Editing a minibinder against a bacterial HEPN domain protein

A glutamate on one of the target's helices presents its negative charge beside a hydrophobic stretch of surface. The target is a bacterial RiboL-PSP-HEPN domain-containing protein, and the binder is a 92-residue miniprotein.

Target sequence: MSENDKFRELFQRYICLKRICENARERVSNPGDKYAQKIEIPLSGKKAVNRKREVAKYFDALYFKIDELFFLDIVAHFEQIVFNEINNASGQLKGIVKERYRKPAPFNKIVASFVKDEEDIYSLKNVYNLLENHIPKSLSEQLSAIIEHRNFIAHGGRIGKQSNNSVENTVTILSEILRRI

Starting binder: MSDRERVRERAERLARLLRERGYDATAYVRDFPGSFELDDFDEQVGVVFASNKRKKLEIRVTPSGTVIVNLGNKTVKADRLDEKILNLVLDR

In silico complex, binder last:
Amino acid sequence: MSENDKFRELFQRYICLKRICENARERVSNPGDKYAQKIEIPLSGKKAVNRKREVAKYFDALYFKIDELFFLDIVAHFEQIVFNEINNASGQLKGIVKERYRKPAPFNKIVASFVKDEEDIYSLKNVYNLLENHIPKSLSEQLSAIIEHRNFIAHGGRIGKQSNNSVENTVTILSEILRRI
Amino acid sequence: MSDRERVRERAERLARLLRERGYDATAYVRDFPGSFELDDFDEQVGVVFASNKRKKLEIRVTPSGTVIVNLGNKTVKADRLDEKILNLVLDR
């Protein structure tokens, strides 16, 4: 319930912002609109013939950036939820081991090494491996694409794979995965 | 019949159609309403995710019968699922 409240909030903000930008683009495209000069955007040409094309180019870049930012926010929320579940499971195990296996120094280091988290358990790769056989194949394939796209954005395109998943599809897929687990 | 039940029925029927055509398809009713392509942000949305070796599809349906098909690089909205929209989805 509360987990989906944040996804709903992010999606509603995304939709609202996109619609505000569409309205602004429409007004700026019209050189007779009295608000056109108040929405000061950089244009390479100011002639009426090129105006619609230049405005469209500017707003397409804005839409792309808005999509990236909301995509990352949605994935970050998903990460937070799943990493908290991993942390809770790890904490329960650590509690049991520490209670049952007490050793004086220096041998207490052996017990500590058994309960130490590996760095890689807090990764989207581990999340995918944990979930892939517990959700339908169509959802797990979409999760893999979302993770690849997130890696593409986070590393400037050096790793991962760009995808066409929209912000709406991303929030839909991730919220449905969380409902099932 | 409630809007949630109606949209579930529409989504499940579409998923069965896609499975008959060789897709691995999943249908559900989304936990939050609305879609960018809908004028009414409170409208319930059923979703079908489908894939095969060549293509991945996302299709949204509403209680009124509106269909929104995401083709990856573009989205097509129709008042209902008809044979033209099905051919577009299945042929591409």
């Amino acid at each position: 319930m509360s987990e989906n409240d944040k996804f709903r909030e992010l999606f509603q903000r995304y939709i609202c912002l996109k619609r505000i930008c569409e309205n602004a683009r429409e007004r700026v495209s019209n050189p007779g609109d009295k608000y056109a000069q108040k929405i000061e955007i950089p244009l390479s040409g100011k002639k009426a013939v090129n105006r619609k094309r230049e405005v469209a180019k500017y707003f397409d870049a804005l839409y792309f950036k808005i999509d990236e930012l909301f995509f990352l926010d949605i994935v970050a929320h998903f990460e937070q939820i799943v990493f908290n579940e991993i942390n809770n499971a790890s904490g329960q195990l650590k509690g049991i081991v520490k209670e049952r296996y007490r050793k004086p120094a220096p041998f207490n280091k052996i017990v500590a090494s058994f309960v130490k988290d590996e760095e890689d358990i807090y990764s989207l790769k581990n999340v995918y491996n944990l979930l892939e056989n517990h959700i339908p194949k169509s959802l797990s394939e979409q999760l893999s694409a979302i993770i690849e796209h997130r890696n593409f954005i986070a590393h400037g395109g050096r790793i991962g794979k760009q995808s066409n998943n929209s912000v709406e599809n991303t929030v839909t897929i991730l919220s449905e995965i969380l409902r099932r687990i | 019949m409630s809007d949630r039940e109606r949209v579930r029925e529409r989504a499940e029927r579409l998923a069965r159609l896609l499975r008959e055509r060789g897709y691995d398809a999943t249908a559900y009713v989304r936990d939050f309403p609305g879609s960018f392509e809908l004028d009414d942000f409170d409208e319930q949305v059923g979703v079908v995710f489908a894939s095969n070796k060549r293509k991945k599809l996302e299709i949204r349906v509403t209680p009124s019968g509106t269909v929104i098909v995401n083709l990856g690089n573009k989205t097509v909205k129709a008042d209902r699922l008809d044979e033209k929209i099905l051919n577009l989805v299945l042929d591409r």

That glutamate is the target's Glu168. The binder meets this mostly helical site with beta strands and a long loop. Nothing here is measured in a lab: the structures are predictions, and each effect is judged by how the modelled interface scores. Every mutant is built on the best design so far, called the parent, and every edit is to the binder.

What does p.Val89Ile do? Val89 sits in the binder's second helix and has no steady contact with the target.

Result: The mutant scores level with the parent, which stays. Ile89 makes no steady contact either, so the extra carbon probably goes unnoticed at the interface.

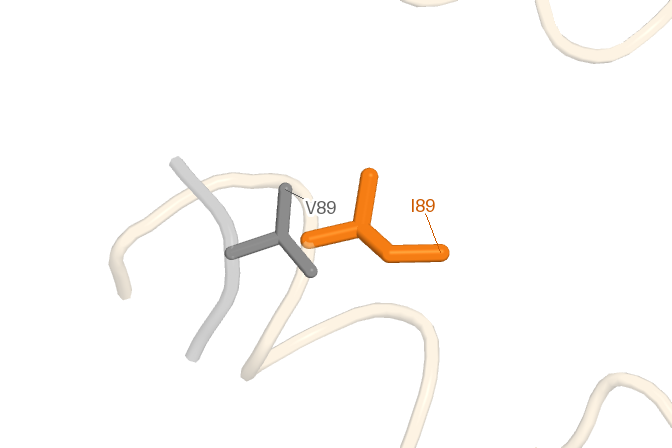
The p.Val89Ile edit, with the old side chain gray and the new one orange; target residues are blue in these close-ups, but none is near enough to appear here. In every panel, a dashed line is a polar contact in that particular model; some don't hold up in repeat predictions, and the text doesn't count them.

How do p.Glu58Leu and p.Arg60Trp fare together? On the binder's third strand, Glu58 rests against target Asn169, and Arg60 packs on target Glu168 and forms a salt bridge with it.

Result: A large predicted loss, with no reliable binding pose. Hydrophobic side chains probably suit this polar patch poorly, though either edit could be responsible. Neither is kept.

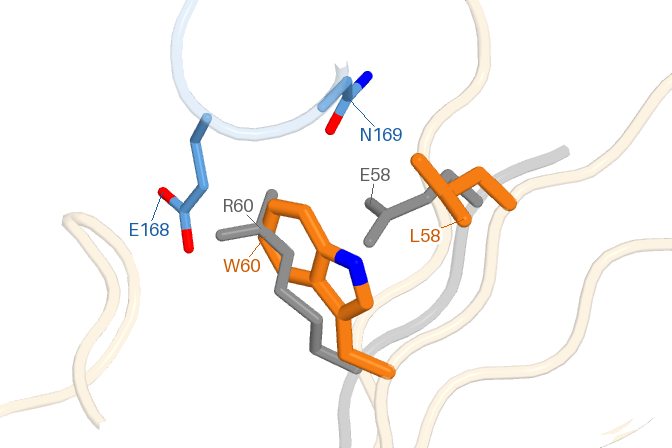
The p.Glu58Leu and p.Arg60Trp edits, with target Glu168 and Asn169.

What about p.Thr26Tyr, p.Ser35His and p.Leu38Met? Thr26, on the first strand, hydrogen bonds to target Ser138. In the long loop, Ser35 hydrogen bonds to target Glu168, and the backbone of Leu38 to target Arg19.

Result: This mutant scores far below the parent and is set aside. Its placement on the target is uncertain. Rings may be too bulky where small hydroxyl side chains fit, but the edits cannot be separated.

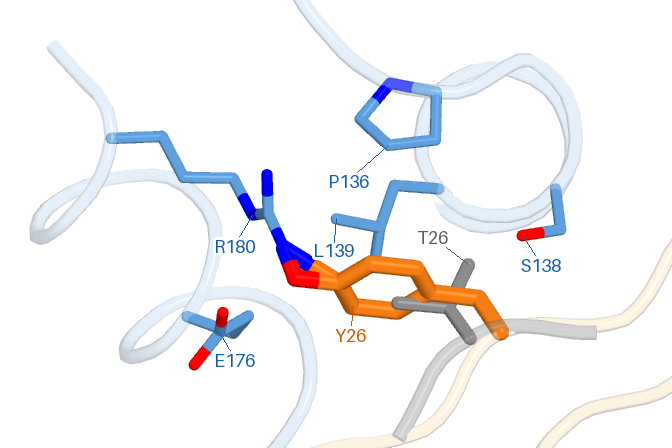
The p.Thr26Tyr edit, with target Pro136, Ser138, Leu139, Glu176 and Arg180.

What follows from p.Leu38Glu with p.Lys56Leu? Leu38 has its backbone bond to target Arg19, while Lys56, on the third strand, only grazes target Gln142.

Result: The predicted loss is large, and the parent stands. A glutamate near an arginine might sound attractive, but no dependable pose emerges to show a pairing or reveal which edit matters.

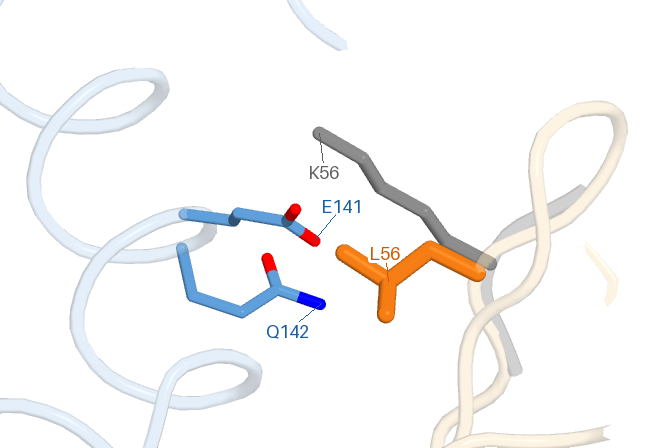
The p.Lys56Leu edit laid onto the parent's pose, with target Glu141 and Gln142.

How does p.Glu58Asn compare? Glu58 lies against target Asn169, one residue along from the acidic Glu168.

Result: It scores above the parent and takes its place. Asn58 keeps that packing and adds a hydrogen bond to target Gln142, while binder Tyr28 gains one to the backbone of target Thr172. A shorter, neutral amide plausibly fits better among the target's own amides, and it removes a negative charge from an acidic neighborhood.

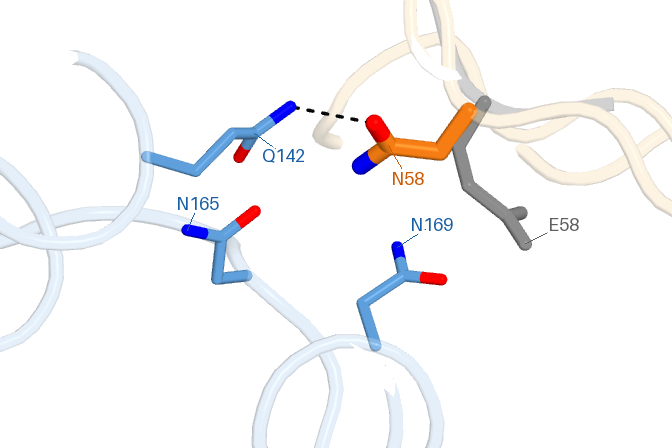
The p.Glu58Asn edit, with target Gln142, Asn165 and Asn169.

What happens with p.Asp31Ser? Asp31, in the long loop, hydrogen bonds to target Asn4.

Result: This single edit scores far below the parent, leaves the pose unresolved and is dropped. Serine can also hydrogen bond, but it is shorter and uncharged. The carboxylate may be needed to reach the target or to hold the loop's shape.

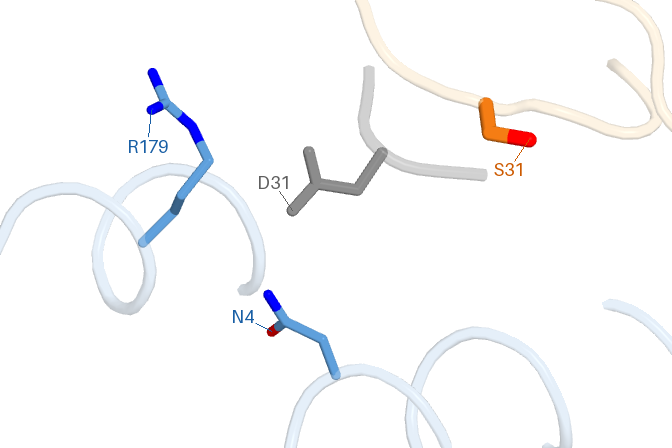
The p.Asp31Ser edit laid onto the parent's pose, with target Asn4 and Arg179.

And p.Leu38Gln by itself? Leu38 meets target Arg19 through its backbone.

Result: A large predicted loss, with no trustworthy pose, so leucine stays. The contacts do not explain this, since glutamine has the same backbone. Leucine's branched, hydrophobic side chain may help organize the loop, which would also fit the mutants carrying methionine or glutamate here.

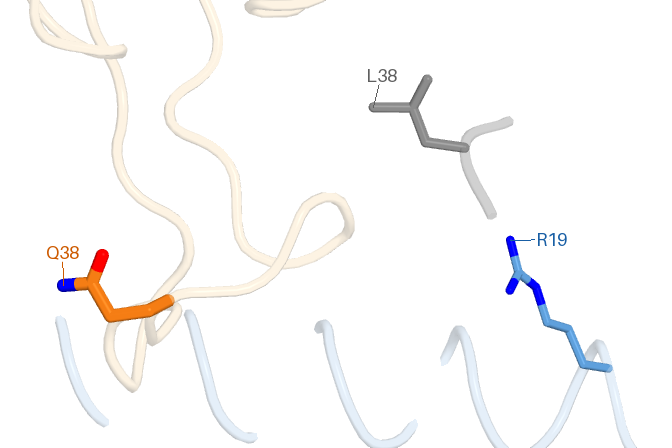
The p.Leu38Gln edit laid onto the parent's pose, with target Arg19.

What do p.Tyr28Phe, p.Phe36Glu and p.Arg60Gln do together? Tyr28, on the first strand, packs on target Glu176 and bonds to the backbone of target Thr172. Phe36, in the loop, lies on target Ile15 and Lys18, with backbone bonds to target Arg19 and Glu168. Arg60 has its salt bridge to that glutamate.

Result: A predicted gain, and all three edits carry forward. Phe28 packs on target Thr172 and Glu176, and Gln60 hydrogen bonds to target Glu168. Glu36 forms a salt bridge with target Lys18 and keeps the backbone bond to target Glu168, despite the nearby like charge. The new salt bridge may help, but no edit can claim the gain alone.

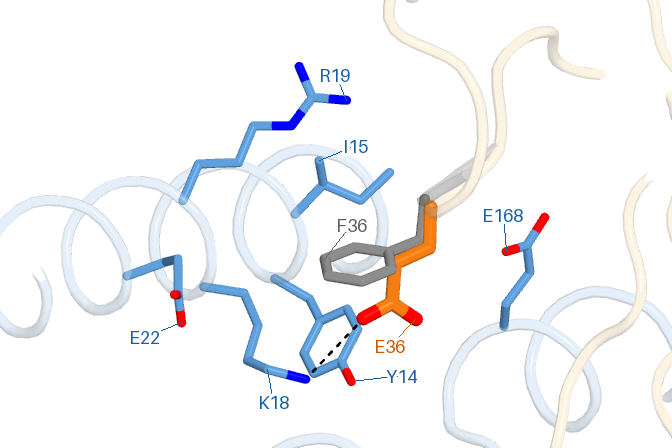
The p.Phe36Glu edit, with target Tyr14, Ile15, Lys18, Arg19, Glu22 and Glu168.

Where does p.Phe28Leu land? The ring of Phe28 lies across target Thr172 and Glu176.

Result: Far below the parent, which keeps its phenylalanine. The prediction cannot settle on a pose. Leucine is hydrophobic too, so the likely need is for a broad, flat ring, which both tyrosine and phenylalanine supply.

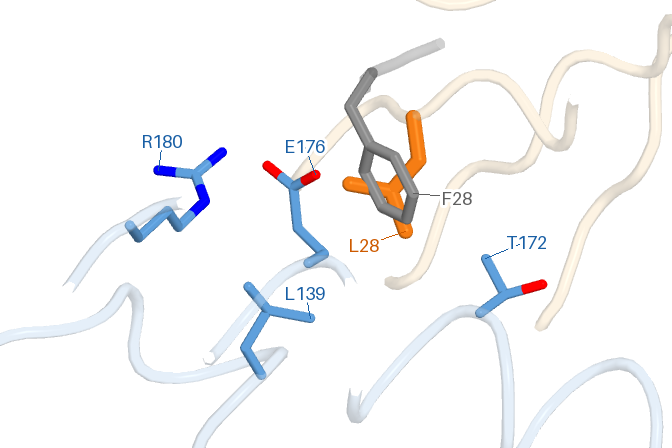
The p.Phe28Leu edit, with target Leu139, Thr172, Glu176 and Arg180.

How about p.Phe28Tyr with p.Phe32Arg? Phe28 covers target Thr172 and Glu176, and Phe32, in the loop, nestles against target Arg8, Phe11 and Val171.

Result: The pair brings a large predicted loss and no credible pose, and is discarded. Tyrosine served at position 28 in earlier parents, so suspicion falls on Arg32, which would put a positive charge on a largely hydrophobic patch beside target Arg8. That remains an inference.

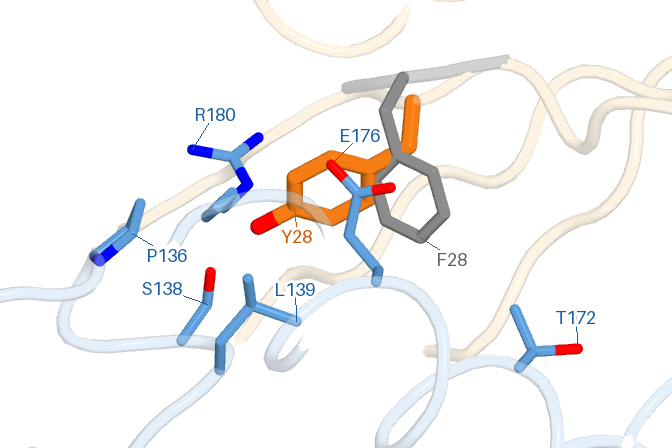
The p.Phe28Tyr edit laid onto the parent's pose, with nearby target residues including Thr172 and Glu176.

What comes of p.Phe32Arg, p.Ser35Ala and p.Gly72Ala? Phe32 sits against target Arg8, Phe11 and Val171, Ser35 bonds to target Glu168, and Gly72, in a later loop, brushes target Asn164.

Result: The mutant scores far below the parent, with no well-defined pose, and is not kept. Sharing Arg32 with the previous mutant strengthens the case against it, although losing the hydroxyl of Ser35 or the flexibility of Gly72 could also matter.

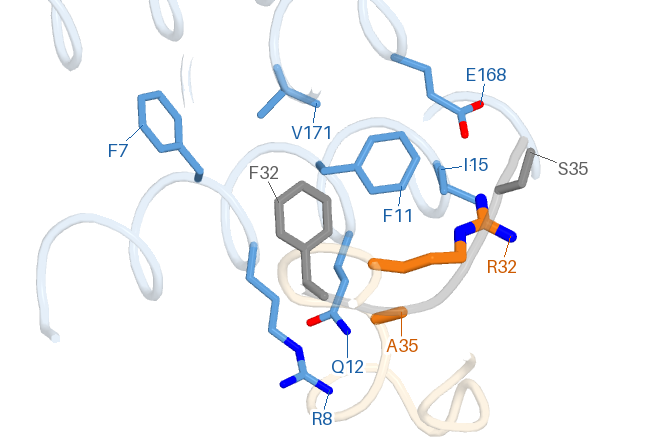
The p.Phe32Arg and p.Ser35Ala edits laid onto the parent's pose, with target residues including Arg8, Phe11, Glu168 and Val171.

What is the effect of p.Tyr23Phe, p.Phe28Tyr and p.Phe41Leu? Tyr23, in a loop, has no steady target contact. Phe28 packs on target Thr172 and Glu176, and Phe41, in the long loop, on target Ile15.

Result: A large predicted loss leaves the parent in place. The pose is uncertain, and the contacts offer no clear explanation. Each swap is chemically mild, but tyrosine at 28 may suit this parent less than it did earlier ones.

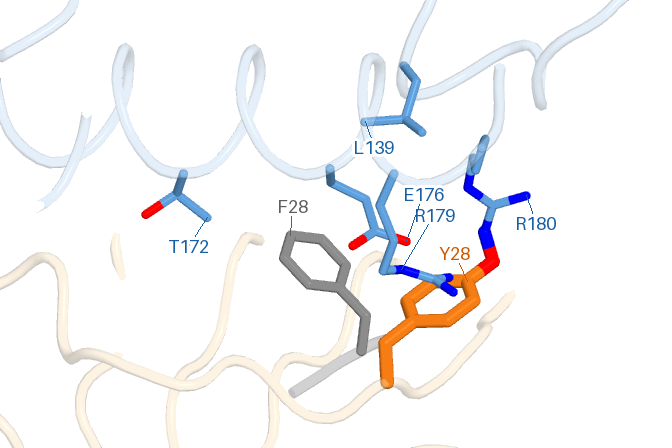
The p.Phe28Tyr edit, with target Leu139, Thr172, Glu176, Arg179 and Arg180.

How do p.Phe49Val and p.Val89Ile perform? Phe49, on the second strand, packs on target Leu139, Thr172 and Ile173. Val89 has no steady target contact.

Result: This mutant scores above the parent and replaces it, carrying both edits. Val49 packs on target Ser138, Gln142 and Ile173, while binder Asn58 loses its bond to target Gln142. Ile89 still makes no steady contact and was neutral alone, so position 49 is the likelier source. A smaller side chain that favors strands may let the sheet sit more comfortably.

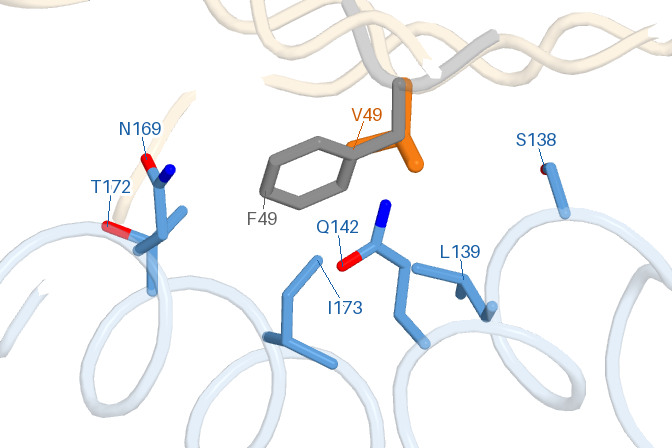
The p.Phe49Val edit, with target Ser138, Leu139, Gln142, Asn169, Thr172 and Ile173.

What about p.Phe28Arg with p.Lys56Tyr? Phe28 rests on target Thr172 and Glu176, and Lys56 skims target Glu141, Gln142 and Ala145.

Result: The predicted loss is large, no convincing pose appears, and neither edit is kept. Arginine could in principle pair with target Glu176, but the outcome fits a need for a ring at 28. Tyr56 may contribute as well.

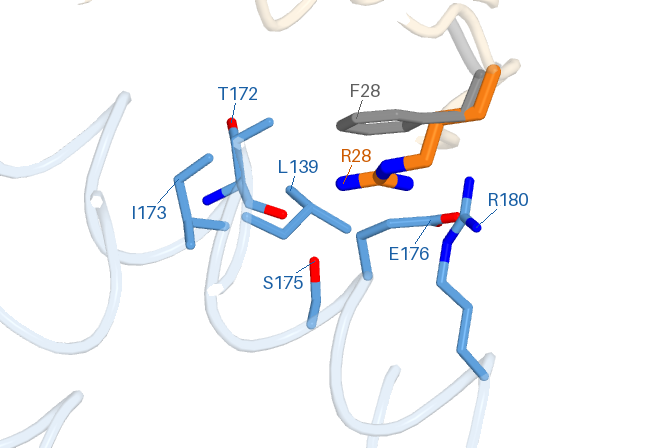
The p.Phe28Arg edit laid onto the parent's pose, with target residues including Thr172, Glu176 and Arg180.

What do p.Asp24Ala, p.Asn70Asp and p.Gly72Ala change? Asp24, on the first strand, packs on target Lys137 and bonds to the backbone of target Ser138. Asn70, on the fourth strand, lightly touches target Ser166 and Asn169, and Gly72 grazes target Asn164.

Result: The mutant scores below the parent and is passed over. Ala24 keeps only glancing contact, Asp70 bonds to target Asn169, and Ala72 still grazes target Asn164. The long loop's contacts shift: binder Asp40 gains a salt bridge with target Arg19, but binder Arg30 and Asp31 lose their bonds to target Thr172 and Asn4. The lost contacts may outweigh the new ones.

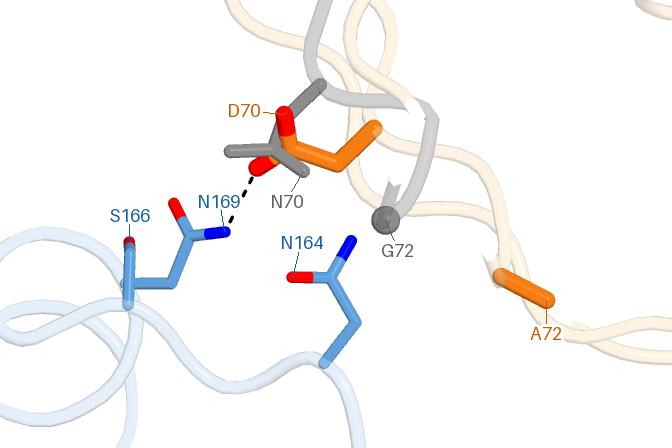
The p.Asn70Asp and p.Gly72Ala edits, with target Asn164, Ser166 and Asn169.

How do p.Glu36Met, p.Lys56Asn and p.Asn73Tyr fare? Glu36 pairs with target Lys18 and sits near target Glu168. Lys56 skims target Glu141, Gln142 and Ala145, and Asn73, in a loop, brushes target Asn164.

Result: There is no appreciable predicted change, so the parent stays. Met36 packs on target Tyr14, Ile15 and Lys18, with backbone bonds to target Arg19 and Glu168. Asn56 packs on target Gln142, binder Asn58 regains its bond there, and Tyr73 has no steady contact. Hydrophobic packing at 36 seems able to stand in for the salt bridge.

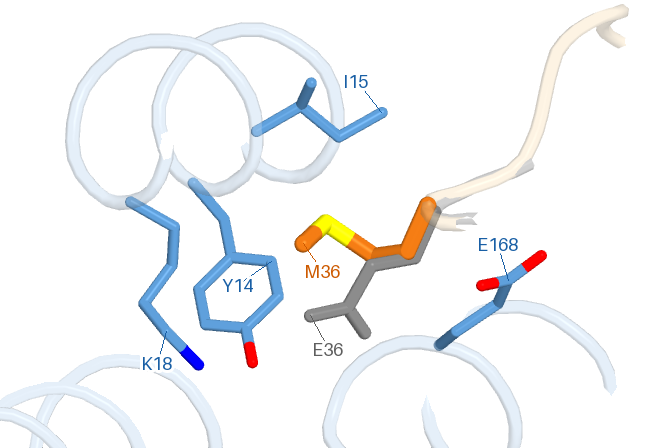
The p.Glu36Met edit, with target Tyr14, Ile15, Lys18 and Glu168.

What happens with p.Phe41Leu and p.Val49Ser? Phe41 leans on target Ile15, and Val49 on target Ser138, Gln142 and Ile173.

Result: The mutant scores about even with the parent and is not adopted. Leu41 packs on target Ile15 and Arg19, Ser49 makes a backbone-mediated hydrogen bond with target Ser138, and binder Asn70 gains a bond to target Asn169. Small size may matter more than hydrophobicity at 49. Leu41 also now looks a less likely cause of the earlier loss it was part of.

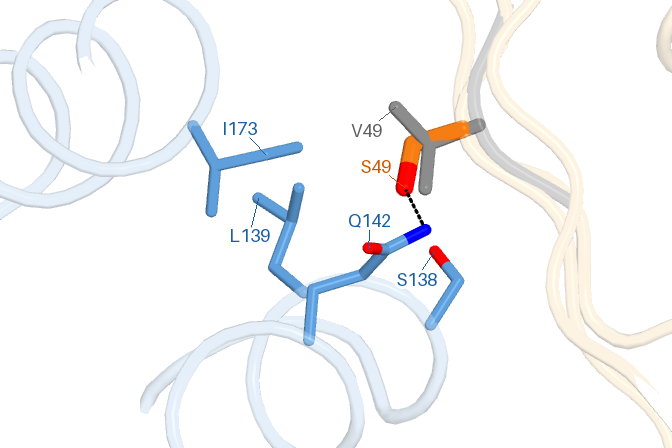
The p.Val49Ser edit, with target Ser138, Leu139, Gln142 and Ile173.

What do p.Ala27Ser, p.Arg30Gly and p.Ser51Asp do? Ala27, on the first strand, just reaches target Arg180. Arg30, in the loop, forms a salt bridge with target Glu168 and both packs on and bonds to target Thr172. Ser51, on the second strand, hydrogen bonds to target Glu141.

Result: This mutant scores far below the parent and is dropped. Ser27 changes little, Gly30 has no steady contact, and Asp51 presses its negative charge against target Glu141. Binder Asp31, Pro33 and Ser35 lose contacts too, though binder Asp42 gains a salt bridge with target Arg8. A loosened loop and charge repulsion are both plausible causes.

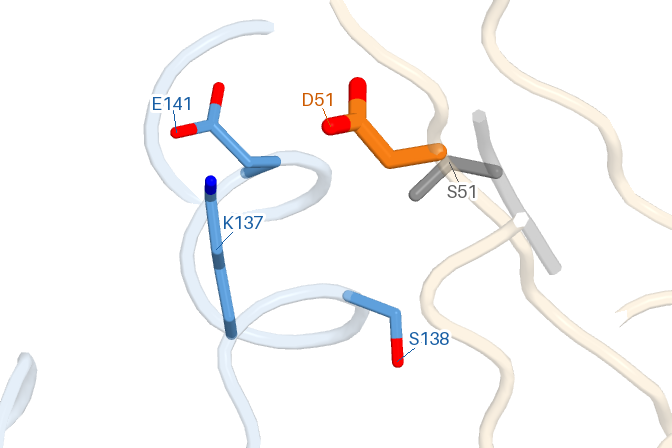
The p.Ser51Asp edit, with target Lys137, Ser138 and Glu141.

The best design overall carries p.Tyr28Phe, p.Phe36Glu, p.Phe49Val, p.Glu58Asn, p.Arg60Gln and p.Val89Ile. It scores far above the start, and its interface is predicted with confidence.

Final binder: MSDRERVRERAERLARLLRERGYDATAFVRDFPGSEELDDFDEQVGVVVASNKRKKLNIQVTPSGTVIVNLGNKTVKADRLDEKILNLILDR

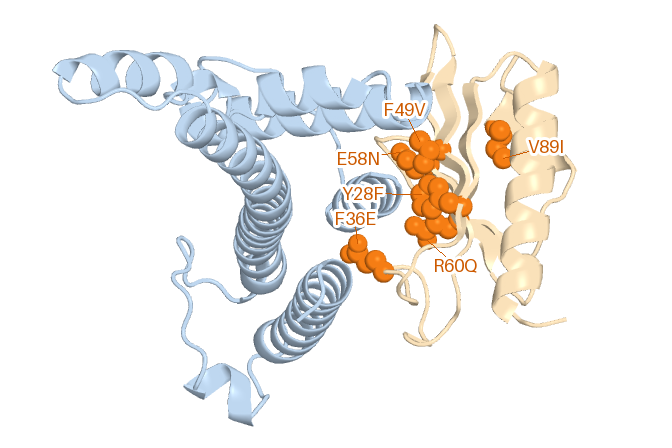
The final complex, with the target pale blue, the binder pale orange and the side chains that differ from the start as orange spheres.

The predictions favor an aromatic ring at binder position 28, over target Thr172 and Glu176, along with Asp31 facing target Asn4 and Leu38 in the loop by target Arg19. Single edits at each cause large predicted losses. Combined edits suggest also keeping Phe32 on the patch around target Phe11 and Val171.

Around target Glu168 and Asn169, the favored binder side chains are polar: Arg30 for a salt bridge, Ser35 and Gln60 for hydrogen bonds, and the neutral Asn58. Near target Ser138 and Glu141, the best design keeps Asp24, Thr26 and Ser51. Position 49 seems to prefer a small residue, 36 accommodates glutamate or methionine, and 41 phenylalanine or leucine.

The predictions argue against leucine at 28, serine at 31 and glutamine at 38. On less direct evidence, they also discourage arginine at 28 or 32, glycine at 30, hydrophobic residues at 58 and 60 together, and an acid facing target Glu141.